# Substitutions in a nanobody directed at a Paracoccus S4 domain protein

The nanobody covered a surface of the Paracoccus RNA-binding S4 domain-containing protein formed mainly by β-strands, with adjoining loops and the edge of a helix. Structures and binding changes alike were computed, not measured: a model evaluated predicted interfaces.

Target sequence: MVETIRLDRWLCHARVFKTRSLAADRIAAGGIRVNGVPCRKPGQELRPGDVVTAAVPGGVRSLRMRAPGARRGPPAEARLLYDDLDAPAGDGAPAAPWPDEDED

Starting nanobody: QVQLQESGGGLVQPGGSLRLSCTASESLLSFHVMGWYRQISGKERELVARIFIRSGVTDYSDSVKGRFTITRDNTKNTVYLQMNSLKRGDTAVYYCNALVVEGYNFNDIWGQGTQVTVSS

Modelled complex:
Amino acid sequence: MVETIRLDRWLCHARVFKTRSLAADRIAAGGIRVNGVPCRKPGQELRPGDVVTAAVPGGVRSLRMRAPGARRGPPAEARLLYDDLDAPAGDGAPAAPWPDEDED
Amino acid sequence: QVQLQESGGGLVQPGGSLRLSCTASESLLSFHVMGWYRQISGKERELVARIFIRSGVTDYSDSVKGRFTITRDNTKNTVYLQMNSLKRGDTAVYYCNALVVEGYNFNDIWGQGTQVTVSS
């Protein structure tokens, strides 16, 4: 019923990393966890409800996947692909914007 | 060196309650997420509950939803697990965990565990 997506592609669609290649490199290097478990496979399939934790410049991001997304779109589109577990949704306080540029 | 100290385990009857505590040797704000895992005899360690320190967002395994509640007290550097409506299947060693990020790597910090036994 629900669509799955490769971890490296989803991290690019969600704008966690600027490119799929950078995402794949960080996965292989051990900077990503899926559902609390270290993941070194860029092709690991994600499903809605999975939690991805990524070590990025400036900290750590924990995101619950909502949808695979069709592409790496603009930031507003990317934010629809996940729930940000580091910022309470709908609590009345706006979340800090997810940076459009991750690094470099 | 960061240390985690669990307490509050013990023997309880089915339907009973226990409250676990986990005190860190430094500020909870040093951690990305803290939580509780358990190891049922003969099984792999599994997530029970976690709290994302910056946001306060909580996450629970399906087996404990509605029965267990994770909370924190940043002023005491302590995370709590309130366990209600305990069942025999909740018998396990419960471990506190904290996740720290160093550069692009994650480090887990584990407590030594506290036994919870649910038996009549």

Residues were numbered sequentially along each chain, not by an antibody scheme. Initially, the binder's CDR3 lay across target R26, G31–R33, T53–P57 and V60, while CDR2 met target S62, L85 and D86, and CDR1 touched target V60. Each step modified the parent sequence, meaning the best design up to that point.

## Step 1: F106→W

F106→W yielded a binder predicted to grip the target less firmly than the parent sequence. In CDR3, F106 had rested on target G31, I32, R33, T53, A54, A55 and V60. The tryptophan variant could not be placed reliably, suggesting that the larger ring fitted this patch poorly.

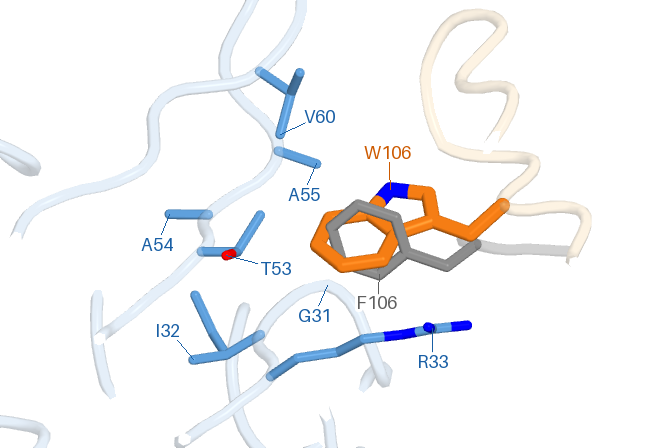
F106→W beside target G31, R33, T53, A55 and V60, with the old side chain gray, the new one orange and target residues blue. Only one of the repeated predictions is pictured each time, with dashes for its possible hydrogen bonds; some don't hold up in repeat predictions, and the text doesn't count them.

## Step 2: S55→M/G103→T

Given S55→M/G103→T, the variant was expected to fall short of the parent sequence in binding. S55 in CDR2 had hydrogen-bonded to the backbone of target L85 and contacted D86, while G103 in CDR3 grazed target A55. No dependable binding geometry emerged. Losing the serine hydroxyl or the glycine's flexibility could have been responsible.

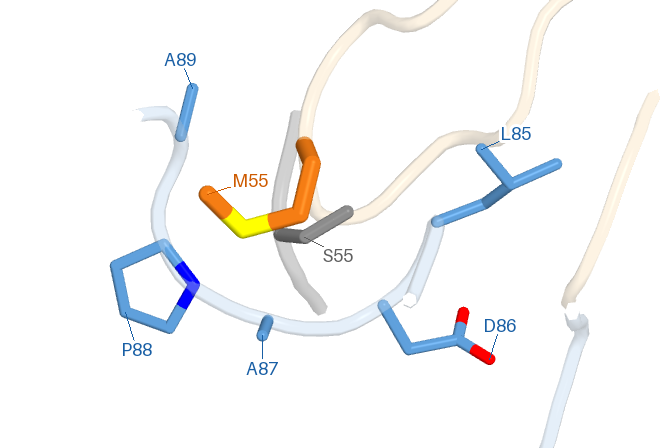
S55→M near target L85, D86 and A87.

## Step 3: Y104→S/N105→K

In terms of predicted binding, Y104→S/N105→K was neither a gain nor a loss, and the parent sequence was retained. Y104 in CDR3 had lain against target R26, V56 and P57; serine kept only R26. Lysine extended the faint contact of N105 with target A29 to G30, G31 and A55. Either the aromatic ring was dispensable or the lysine offset its loss.

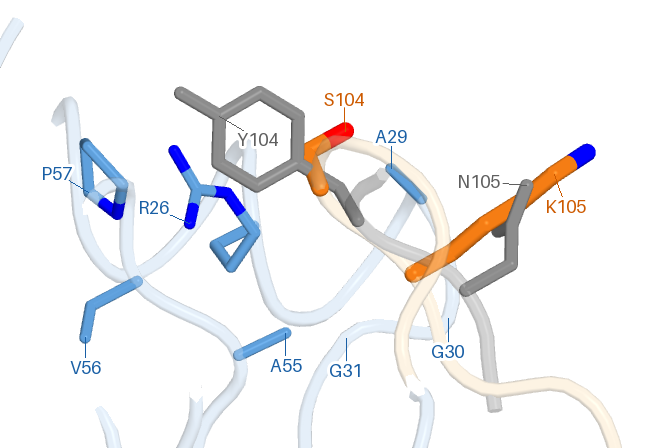
Y104→S/N105→K with target R26, A29–G31 and A55–P57.

## Step 4: Y104→Q/D108→T

Computationally, the binder carrying Y104→Q/D108→T bound unfavorably compared with the parent sequence. D108 in CDR3 had formed a salt bridge with target R33, which neutral threonine cannot reproduce. That loss was a plausible cause, but the variant's placement was uncertain, and the glutamine may also have contributed.

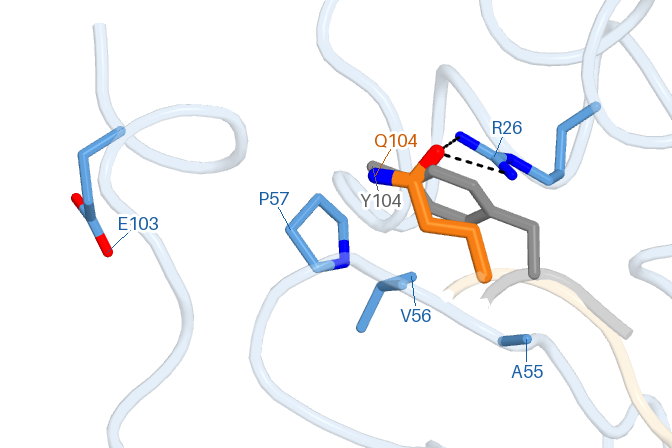
Y104→Q beside target R26, V56 and P57.

## Step 5: S55→I

With S55→I, the binder was expected to bind less tightly. The model found no convincing arrangement for the complex. Because isoleucine cannot supply the side-chain hydrogen bond to the backbone of target L85, this single substitution suggested that a small polar residue suited the site.

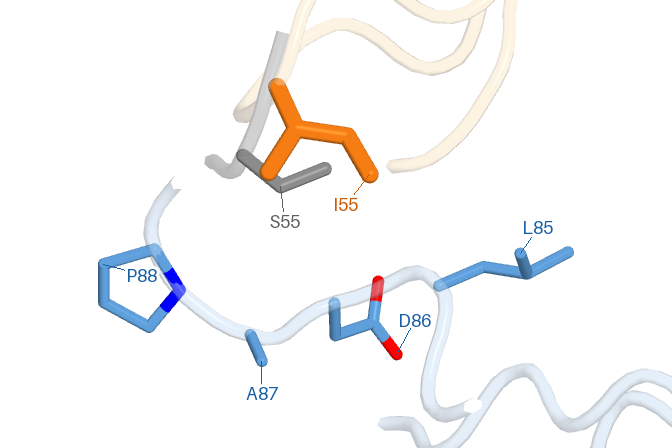
S55→I next to target L85, D86 and A87.

## Step 6: Y104→L

Y104→L yielded a binder predicted to grip the target more firmly, and it became the parent sequence. Leucine remained against target R26 and V56 but gave up P57. A compact aliphatic group may have fitted the valine and the arginine's hydrocarbon stem more comfortably, although the contacts alone did not explain the gain.

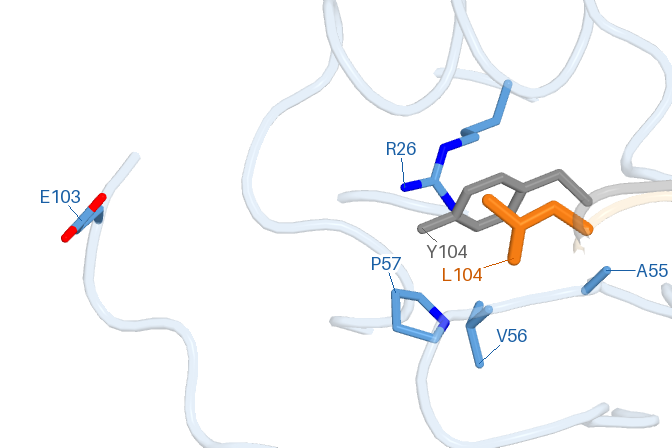
Y104→L among target R26, V56 and P57.

## Step 7: L99→T/L104→D

Given L99→T/L104→D, the variant was expected to fall far short of the parent sequence in binding. L99 in CDR3 had lightly touched target R33 and T53, and L104 had covered target R26 and V56. The new contacts could not be established. Despite the nearby arginine, aspartate may have been costly to bury, but the loss of either leucine could have mattered.

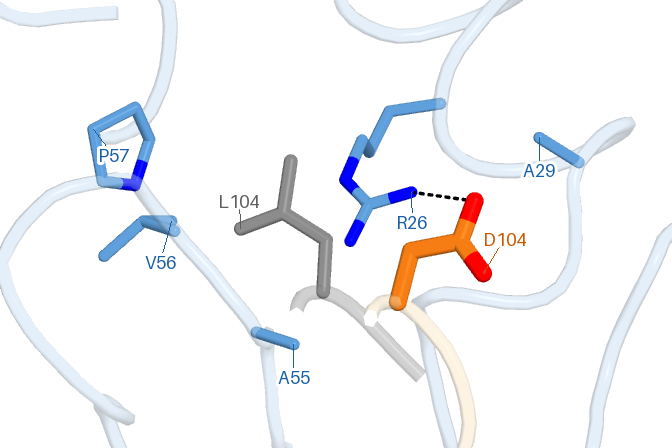
L104→D facing target R26, V56 and P57.

## Step 8: F106→W

Computationally, the binder carrying F106→W, now alongside L104, bound unfavorably compared with the parent sequence. Tryptophan occupied nearly the same patch as phenylalanine, losing target I32 and adding V60. The similar footprint suggested that ring shape mattered more than reach.

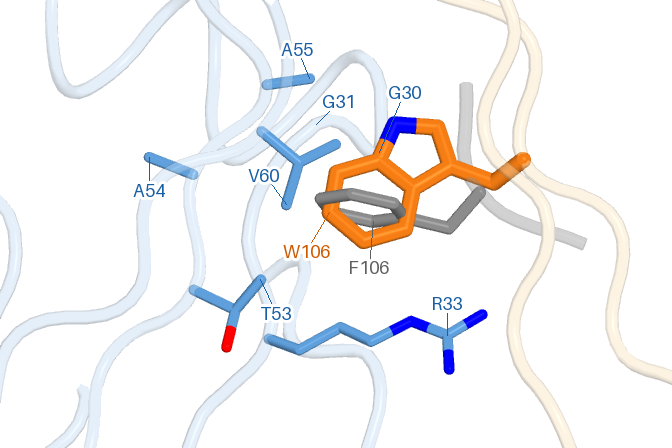
F106→W over target G31, R33, T53–A55 and V60.

## Step 9: S55→Y/L99→G

In terms of predicted binding, S55→Y/L99→G was a setback relative to the parent sequence. Bulky tyrosine replaced the serine that bonded to target L85 and lay against D86 and A87, while glycine removed a side chain near target R33 and T53. The bound geometry was unresolved, and neither substitution could be blamed alone.

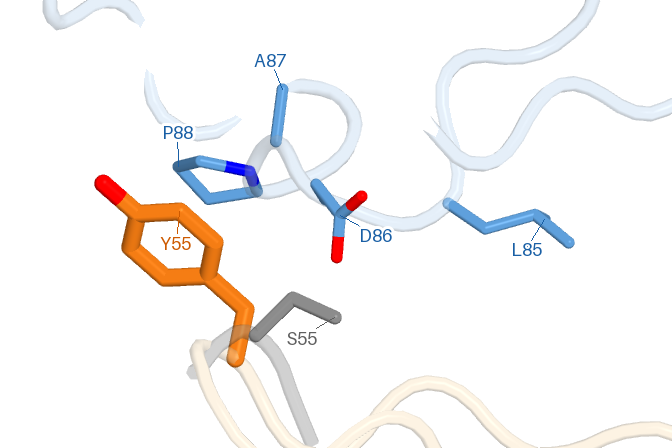
S55→Y alongside target L85–P88.

## Step 10: V57→I/D108→E

With V57→I/D108→E, the binder was expected to bind more tightly, and both substitutions entered the parent sequence. In CDR2, isoleucine turned a marginal contact with target L85 into full packing. Glutamate preserved the salt bridge to target R33 and also lay against that residue.

Elsewhere, framework Y37 gained a hydrogen bond to the backbone of target G36, and binder F106 lost contact with target I32. Each substitution added one carbon without altering chemical character, which probably improved reach, though their contributions were not separated.

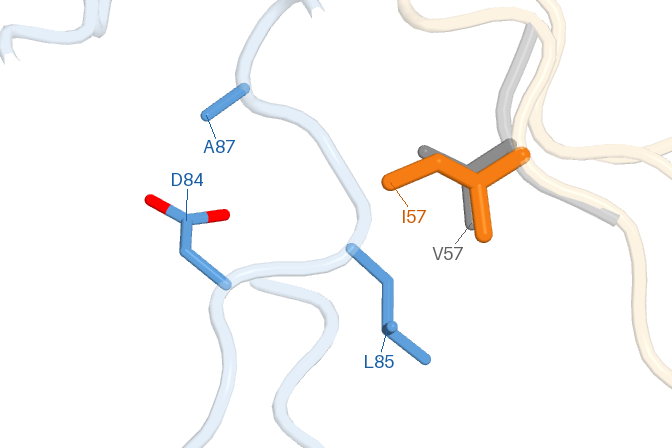
V57→I near target D84, L85 and A87.

## Step 11: F106→L

F106→L yielded a binder predicted to grip the target far less firmly than the parent sequence. Phenylalanine had spanned target G31, R33, T53–A55 and V60, whereas the leucine variant had no well-defined placement. Hydrophobicity alone appeared insufficient on a patch whose small residues probably suited a flat ring.

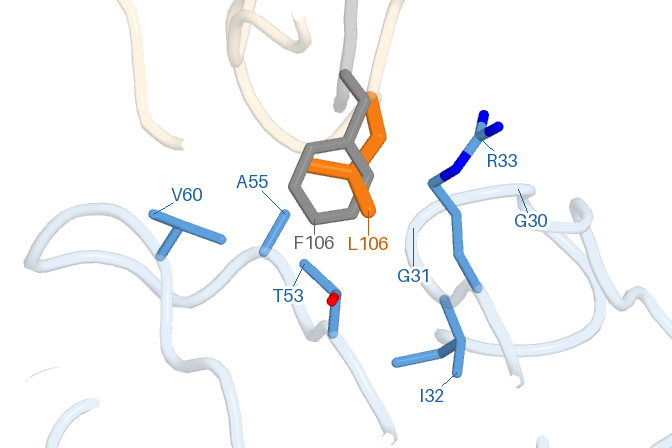
F106→L with target G31, R33, T53, A55 and V60.

## Step 12: F106→W

Given F106→W in the background containing I57 and E108, the variant was expected to fall far short of the parent sequence in binding. No trustworthy arrangement replaced the phenylalanine's contacts with the target strands. Tryptophan had now been disfavored in three backgrounds, consistent with a limit on ring size.

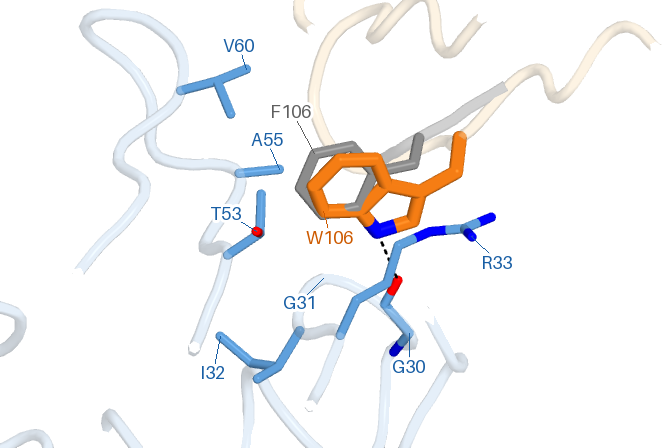
F106→W against target G30–R33, T53, A55 and V60.

## Step 13: R54→G/L99→D

In terms of predicted binding, R54→G/L99→D was a large setback. R54 in CDR2 had only brushed target D86, while L99 by now rested on target R33. The variant could not be positioned with confidence. Aspartate might have paired with that arginine, but any benefit was apparently outweighed by lost leucine packing, the glycine substitution, or both.

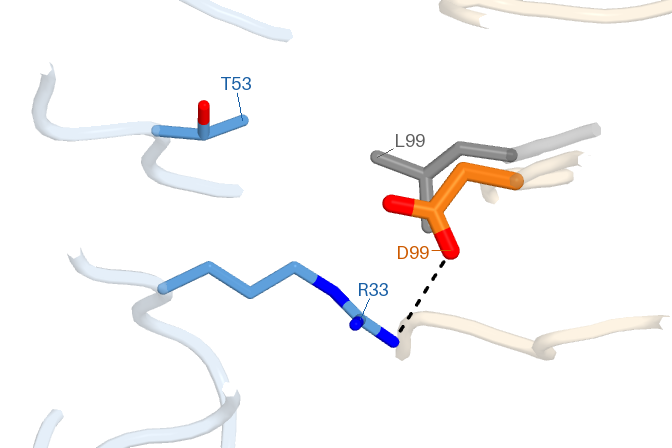
L99→D beside target R33 and T53.

## Step 14: R54→G/L104→H

Computationally, the binder carrying R54→G/L104→H bound very unfavorably compared with the parent sequence. Glycine made no persistent target contact. Histidine kept the position's backbone hydrogen bond to target R26 and its packing against R26 and P57, but lost V56; binder V101 gained contact with target G59. Reduced nonpolar packing or a looser CDR2 lacking its charge near target D86 could have explained the decline.

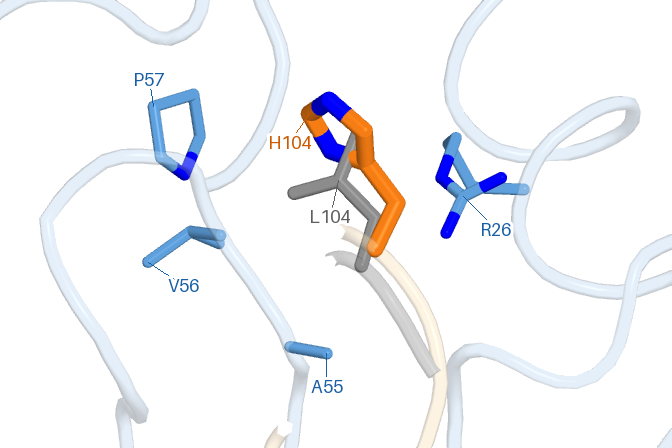
L104→H near target R26, V56 and P57.

## Step 15: R54→K

With R54→K, the binder was expected to bind more tightly, and it became the parent sequence. Lysine kept a positive charge near target D86 but only skimmed that residue and P88, while binder L104 lost its backbone hydrogen bond to target R26. These contacts did not account for the improvement.

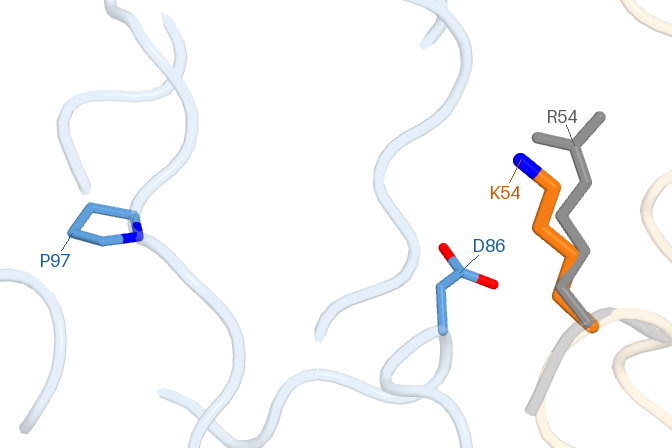
R54→K with target D86 and P97.

## Step 16: V33→S/V100→G

V33→S/V100→G yielded a binder predicted to grip the target more firmly, and both substitutions were kept. Neither position 33 in CDR1 nor position 100 in CDR3 consistently touched the target, before or after. Binder Y37 gained packing against target G36, and binder R50 lost contact with target V51. The effect was presumably indirect, perhaps through the way the loops settled.

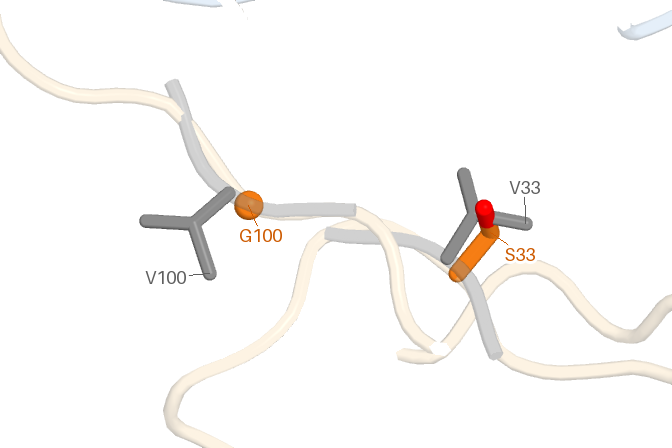
V33→S/V100→G, with no target residue close enough to be drawn.

## The resulting design

The best design carried V33→S/R54→K/V57→I/V100→G/Y104→L/D108→E. It was predicted to bind far better than the starting nanobody, with a confidently modelled interface.

Its sequence was: QVQLQESGGGLVQPGGSLRLSCTASESLLSFHSMGWYRQISGKERELVARIFIKSGITDYSDSVKGRFTITRDNTKNTVYLQMNSLKRGDTAVYYCNALGVEGLNFNEIWGQGTQVTVSS

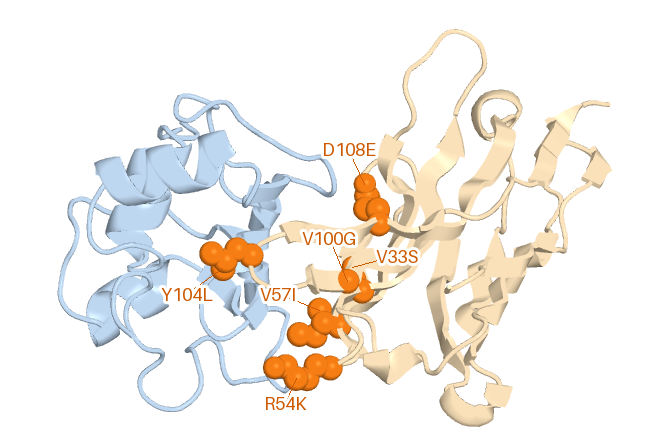
The whole complex, with the target pale blue, the binder pale orange and side chains that differ from the start as orange spheres.

## What the predictions favored

The predictions favored phenylalanine at binder position 106, lying across the target strands, and leucine at 104 against target R26, V56 and P57. They also favored serine at 55, bonded to the backbone of target L85. Glutamate at 108, paired with target R33, and isoleucine at 57, against target L85, were beneficial together. Lysine at 54 and the combination of smaller residues at 33 and 100 helped for less evident reasons.

Unvaried binder residues completed the interface: H32, F52 and V101 around target V60 and S62, Y37 at target G36, and D59 in a salt bridge with target R64.

The predictions argued against tryptophan or leucine at 106 and bulky residues at 55. On weaker evidence, drawn only from paired substitutions, they also discouraged replacing L99, removing the negative charge at 108, placing glycine at 54, and introducing aspartate, histidine or glutamine at 104.